The target is a glutaredoxin domain-containing protein from Paenibacillaceae.

Target sequence: MSDINQTEPIRIYTIPTCSDCHFAKRYFNEKKIAFIEFNCEEDMKYAEEVLELTGKQIVPTIVIQEKVFIGFAENLNEISKLLQ

Starting minibinder sequence: SEDEFEELLRKQLRLWRKFRKLFEKYGGDLPPEFKRLFRRFRRNYRALFSASSQGEYSEEAYRRYRREYEEIAREFERLLREFGMEEDLEELRR

A model of the two together, with the target as the first chain:
Amino acid sequence: MSDINQTEPIRIYTIPTCSDCHFAKRYFNEKKIAFIEFNCEEDMKYAEEVLELTGKQIVPTIVIQEKVFIGFAENLNEISKLLQ
Amino acid sequence: SEDEFEELLRKQLRLWRKFRKLFEKYGGDLPPEFKRLFRRFRRNYRALFSASSQGEYSEEAYRRYRREYEEIAREFERLLREFGMEEDLEELRR
Repeated sequence: MSDINQTEPIRIYTIPTCSDCHFAKRYFNEKKIAFIEFNCEEDMKYAEEVLELTGKQIVPTIVIQEKVFIGFAENLNEISKLLQ
Repeated sequence: SEDEFEELLRKQLRLWRKFRKLFEKYGGDLPPEFKRLFRRFRRNYRALFSASSQGEYSEEAYRRYRREYEEIAREFERLLREFGMEEDLEELRR
């Protein structure tokens, strides 16, 4: 059972053709870490949310607890520390 | 440049909101031409957003995406006029 009282699920904003997004999802799935995917191509309101969060329209944008990461691979070290 | 891509993405988001308002307002009564135009819009958006996310800020690509956006915006207005949607045309000009 994940510890829900401290954290909300990881949110990841993606598009289908984003290789770094696929890398992020694979990492989370492999580690059995729960996340919610927001597909910006499916509904551009998610692209609007990315703009609100980061000032840019770039994916993956990953929200872990109250931290926002622009990109997955370049933030892997910090993300892995947060998750352990 | 990165700034040009970001500006164009913001323009596309603004036009997307206008599409969303029409879909909400008219639902199934919306002329099918708008849905076809939205699909064209979405393809251009996908390409631009993907390129931006990969740091690919080609000037030639930007000009293609911008030209396509401008054509779509003009067609959106033309369709509003064609179907007599005067209130929505006024809002577009605001």

Every structure and outcome here was computed, so better and worse refer to predictions and not to measured affinities.

## Candidate 1: R20I, Y45Q, Q54N

The binder mutations R20I, Y45Q and Q54N gave weaker predicted binding than the starting design, which remained the incumbent. The model could not place the variant with confidence. Of the original residues, only Y45, on helix 2, had made substantial contact, resting against the target's M44. Losing its ring was a plausible cause, though the three changes could not be separated.

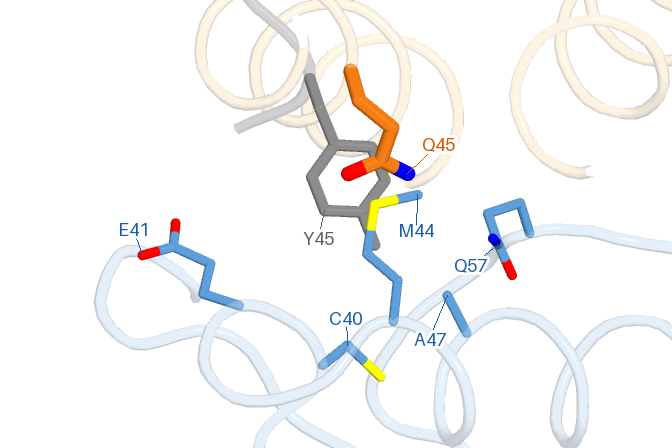
Y45Q beside target C40, E41, M44, A47 and Q57, with the old side chain gray, the new one orange and target residues blue. In every panel, a dashed line is a polar contact in that particular model; only those that persist from model to model count as bonds in the text.

## Candidate 2: N44S, R46K

With N44S and R46K, both on helix 2, the design was superior by the score and became the incumbent. Binder position 44 had no steady contact either way. K46 still lay against the target's E41 but lacked arginine's salt bridge, suggesting that this charge pair was dispensable. Elsewhere, binder E6 gained a hydrogen bond to the backbone of target Q57.

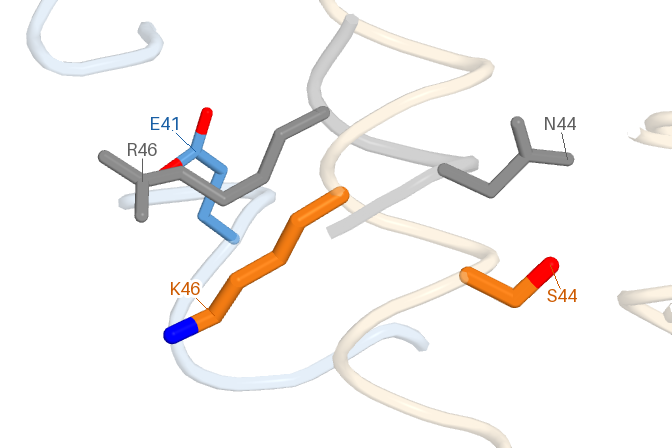
R46K and N44S, shown with target E41.

## Candidate 3: Q12I, Q54F

Q12I and Q54F made the binder far less likely to bind, by the model, and no reliable pose emerged. The glutamines had only grazed the target, Q12 at M44 and Q54 at T17. Hydrophobic replacements may have suited these edge positions poorly, but such faint contacts did not explain so large a drop.

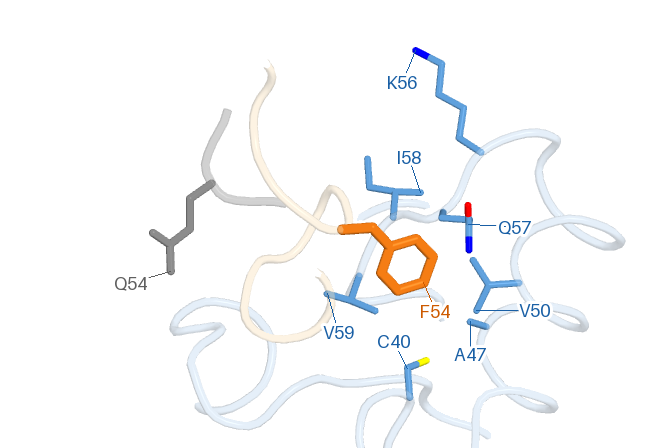
Q54F, with the variant laid onto the earlier design's pose, near target C40, A47, V50 and K56 through V59.

## Candidate 4: R17Y, F49I

Predicted binding was much weaker with R17Y and F49I, and the complex could not be modelled confidently. Binder R17 had formed a salt bridge with target E48, while F49 had nestled among target I15, C40, Q57 and V59. Tyrosine lacks the positive charge and isoleucine lacks the ring's reach, so either loss could have mattered.

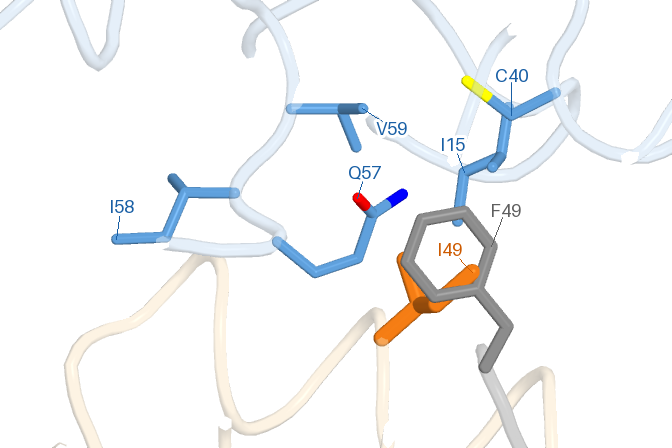
F49I among target I15, C40, Q57, I58 and V59.

## Candidate 5: E6Q, K46A, M85L

The combination of E6Q, K46A and M85L was far superior by the score and took over as the incumbent. On helix 1, Q6 kept the glutamate's contact with target K56 and its hydrogen bond to the Q57 backbone, and now also leaned against Q57. A46 still touched target E41, while loop position 85 remained without a steady contact.

The neighbors shifted too. The binder's L9 backbone and Y45 gained hydrogen bonds to target Q57, with Y45 giving up one to the C40 backbone. Binder R42 traded its hydrogen bond to target E41 for close contact. A better fit around Q57 may have driven the gain, but no single mutation could be credited.

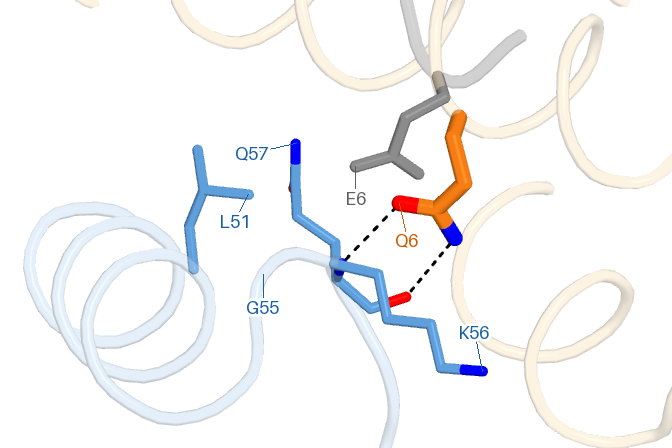
E6Q alongside target L51, G55, K56 and Q57.

## Candidate 6: W16Y, Q54R

W16Y and Q54R were predicted to impair binding. On helix 1, W16 had spanned the target's M44, K45 and E48, whereas tyrosine reached only M44. R54 brushed target T17 just as glutamine had. The smaller ring at 16, covering less of the target helix, seemed the likelier cause.

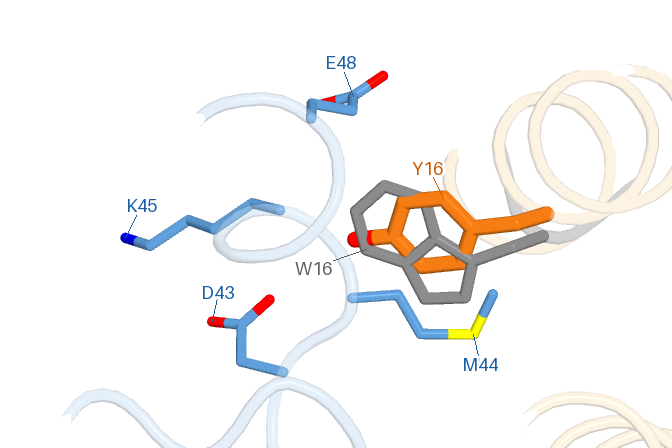
W16Y facing target D43, M44, K45 and E48.

## Candidate 7: R42Y, Y45V

Pairing R42Y with Y45V produced a far inferior design by the score. Binder Y42 left target E41, met M44 and hydrogen-bonded to the backbone of E42, D43 and M44. V45 kept M44 but lost tyrosine's contact with A47 and its hydrogen bond to Q57, which valine's side chain cannot make. Binder L9, F41 and S50 also lost interactions, so the new bonds apparently came at the expense of the wider fit.

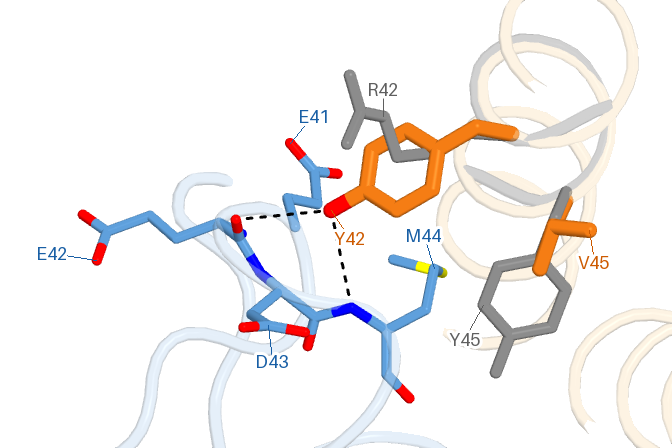
R42Y and Y45V near target E41 through M44, with the old binder laid onto the new pose.

## Candidate 8: L9P, A46P

Two prolines, L9P and A46P, left predicted binding much weaker and the pose uncertain. Binder L9 had held target Q57 through both close contact and a backbone hydrogen bond, and A46 had sat against target E41. Proline lacks the amide hydrogen that a helix relies on, so both helices may have been distorted.

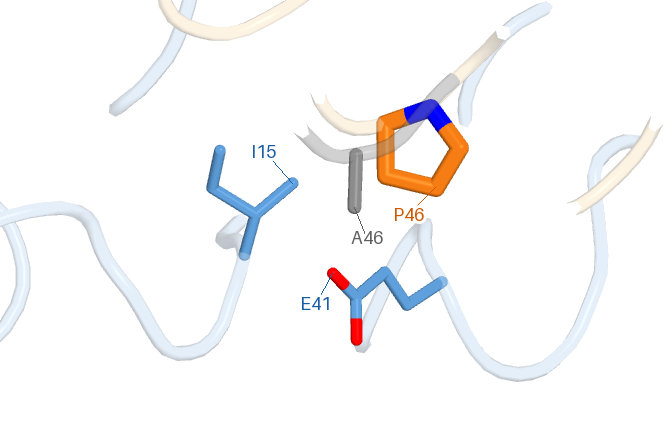
A46P next to target I15 and E41.

## Candidate 9: Y45Q, S50H

By the model, a binder carrying Y45Q and S50H was much less likely to bind. Q45 retained target M44 but lost A47 and the hydrogen bond to Q57, so a polar side chain alone was apparently not enough there. H50 touched target I15 in place of serine's hydrogen bond to T17. Binder R42 regained its bond to the target's E41 backbone, while L13 slipped off Q57.

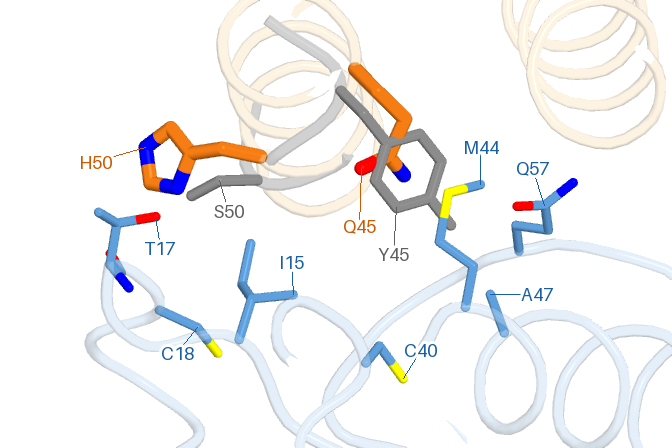
Y45Q and S50H with target I15, T17, C18, C40, M44, A47 and Q57.

## Candidate 10: E2Q, Q6L, L13W

Three helix 1 mutations, E2Q, Q6L and L13W, were predicted to impair binding severely. No dependable pose was found. The first removed the charge that paired with target K56, and the second removed the amide beside the Q57 backbone. The third put a bulky ring where leucine had fitted against target E48 and Q57. Any of them could have been responsible.

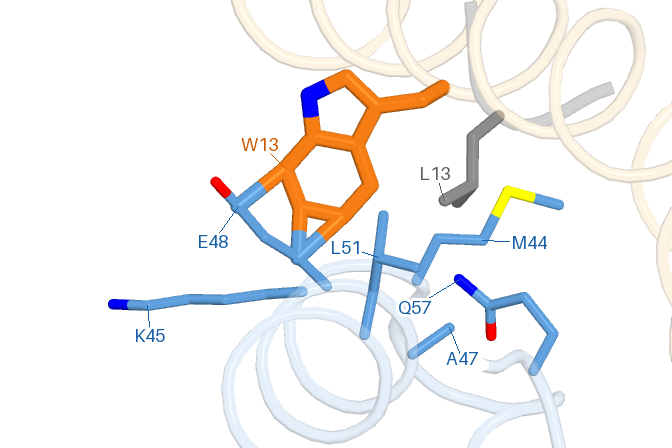
L13W near target M44, K45, A47, E48, L51 and Q57.

## Candidate 11: E2D, L9F

E2D with L9F scored as far inferior to the incumbent. D2 preserved the salt bridge to target K56. F9 still lay against target Q57, but its backbone hydrogen bond was gone. Binder Y45 switched its hydrogen bond from Q57 back to the target's C40 backbone, and S53 lost its bond to V59. The larger ring may have unsettled the arrangement around Q57.

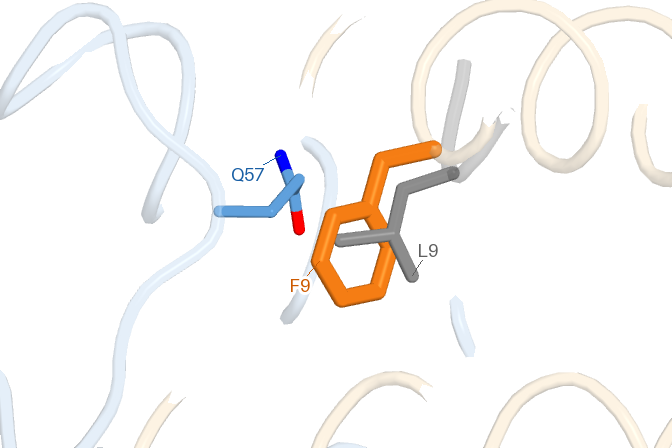
L9F beside target Q57.

## Candidate 12: E2R, R10F, A46D

Predicted binding weakened sharply with E2R, R10F and A46D, and the model settled on no trustworthy pose. Two changes risked repulsion, placing arginine near target K56 and aspartate near target E41. Binder R10 had also lain along target L51 and hydrogen-bonded to the G55 backbone, and a phenylalanine side chain cannot donate such a bond.

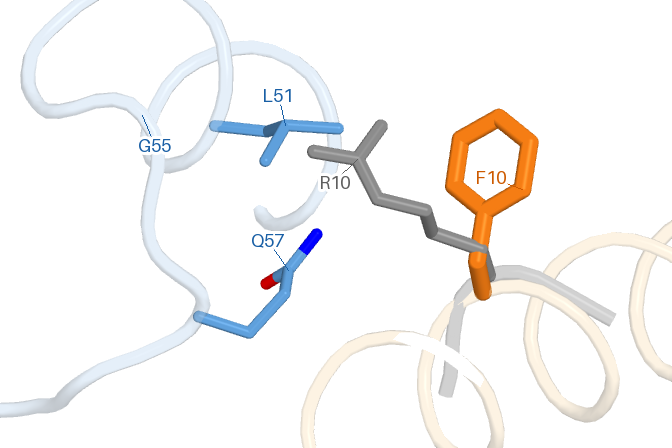
R10F with target L51, G55 and Q57.

## Candidate 13: A46Y, S50P

The model judged the variant with A46Y and S50P far less likely to bind. Y46 spread across target I15, C40, E41 and M44 and hydrogen-bonded to the C40 backbone. P50 abandoned target T17 for Q57, I58 and a backbone bond with V59, while binder S52 reached target D20 and I58. However, binder L9 lost its bond to Q57 and F49 lost C40. The added contacts probably reflected a displaced helix 2 and a poorer overall fit.

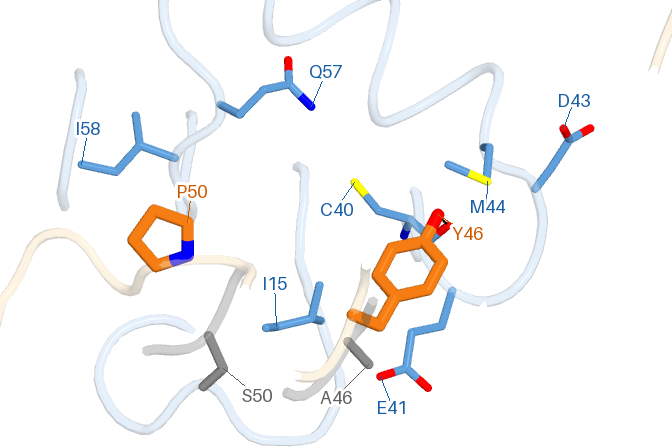
A46Y and S50P among target I15, C40, E41, D43, M44, Q57 and I58.

## Candidate 14: L9F, R42W, F49L

L9F, R42W and F49L together were far inferior by the score. Binder F49 had touched target I15, C40, A47, Q57, I58 and V59, but leucine reached only I15 and Q57, apparently underfilling the site. F9 again lacked the backbone bond to Q57, and binder Y45 and S53 lost their hydrogen bonds. W42 stretched along target E41 through M44 without making up for these losses.

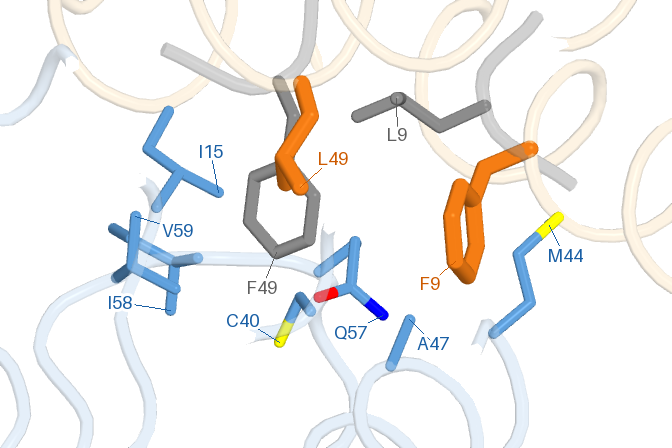
F49L and L9F with target I15, C40, M44, A47, Q57, I58 and V59.

## Candidate 15: E2N, S50P

A large loss of predicted binding followed E2N and S50P. Neutral N2 gave up the salt bridge to target K56 and found no steady partner. P50 touched target I15 but had no hydroxyl to bond with T17, and it may have strained helix 2. The hydrogen bond from binder Y45 to target Q57 also disappeared.

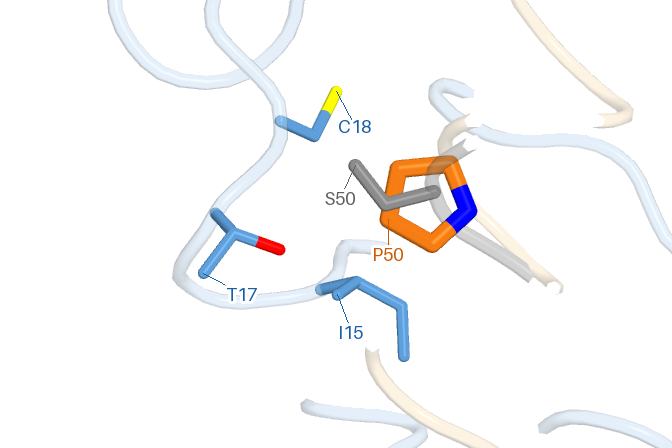
S50P near target I15, T17 and C18.

## Candidate 16: R10Q, W16F

R10Q and W16F made binding less likely, by the model. The shorter Q10 only skimmed target L51 and Q57 and lost arginine's hydrogen bond to G55. F16, like tyrosine before it, held target M44 but missed K45 and E48. Both replacements seemed too small to cover the same surface.

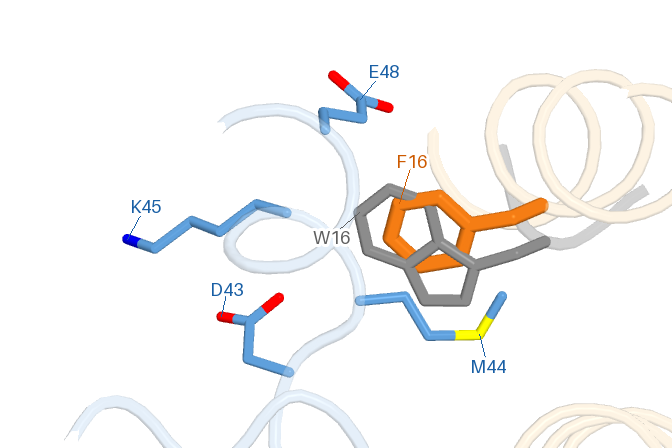
W16F opposite target D43, M44, K45 and E48.

## Candidate 17: W16Y, F41L

Combining W16Y with F41L was predicted to impair binding greatly. Y16 added a hydrogen bond to target D43 but again lost K45 and E48. Binder L41 no longer reached target M44 as phenylalanine had. The drop exceeded that of the earlier W16Y candidate, hinting that F41 mattered, although that candidate had also carried Q54R.

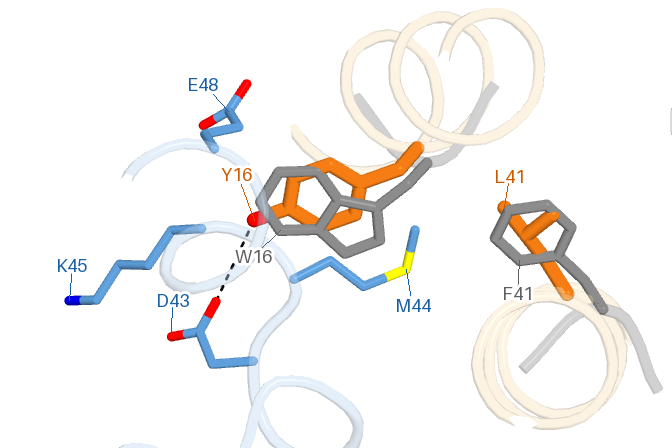
W16Y and F41L, shown with target D43, M44, K45 and E48.

## Candidate 18: Q12H, Y45H

Q12H and Y45H gave stronger predicted binding, and this design became the incumbent. Binder H12 lightly touched target M44, where glutamine had made no steady contact. H45 lost target A47 but kept both M44 and the hydrogen bond to Q57, which glutamine and valine had not managed. Histidine, like tyrosine, offers a flat ring with a polar group, which may explain why it fitted. The contacts did not clearly account for the gain itself.

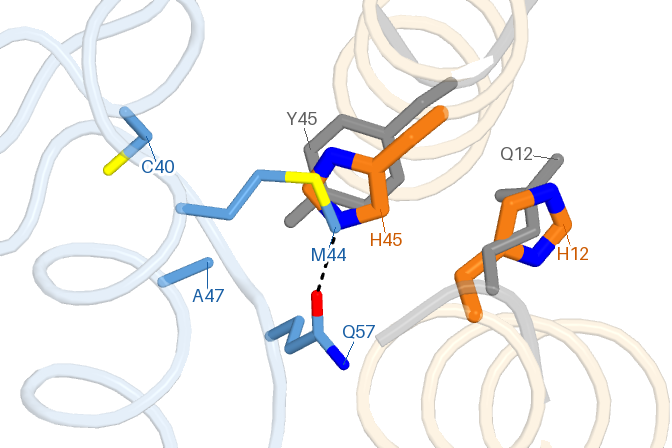
Y45H and Q12H with target C40, M44, A47 and Q57.

## What the target wants

Candidate 18 was the best design overall, far superior to the start by the score and with a confidently predicted interface. It carried E6Q, Q12H, N44S, Y45H, R46A and M85L.

Final sequence: SEDEFQELLRKHLRLWRKFRKLFEKYGGDLPPEFKRLFRRFRRSHAALFSASSQGEYSEEAYRRYRREYEEIAREFERLLREFGLEEDLEELRR

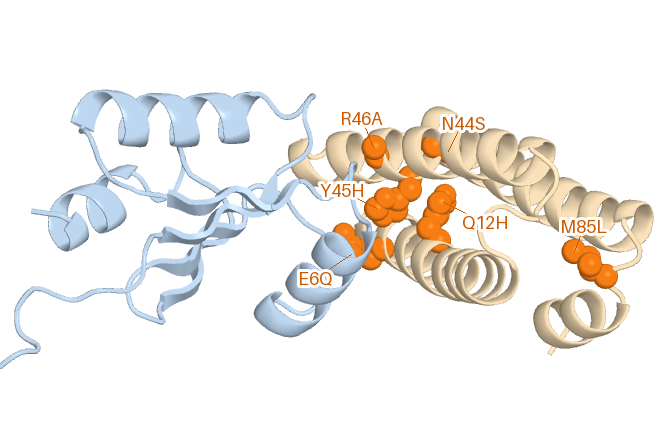
The final complex, with the target pale blue, the binder pale orange and side chains that differ from the start as orange spheres.

Every candidate combined mutations, so preferences at single positions are inferences. The predictions favor a binder that surrounds the target's Q57 and M44. Around Q57, they favor glutamine at binder position 6, leucines at 9 and 13, and a hydrogen-bonding ring at 45, either histidine or tyrosine. Around M44, that ring is joined by a broad tryptophan at 16 and phenylalanine at 41. Binder position 49 appears to need phenylalanine to fill the site lined by target I15, C40, A47 and Q57 through V59.

At the edges, the favored designs pair binder E2 with target K56 and binder R17 with target E48, and lay the long R10 along target L51. They keep a small alanine at 46, with serines at 50 and 53 bonding to target T17 and the V59 backbone.

The predictions argue against prolines in the contact helices, smaller side chains at 16, 41 or 49, and charges that match those of nearby target residues. They also disfavor bulky aromatics at 9, 13, 42 or 46, even where these add contacts, since such designs lost hydrogen bonds to target Q57 or had no reliable pose.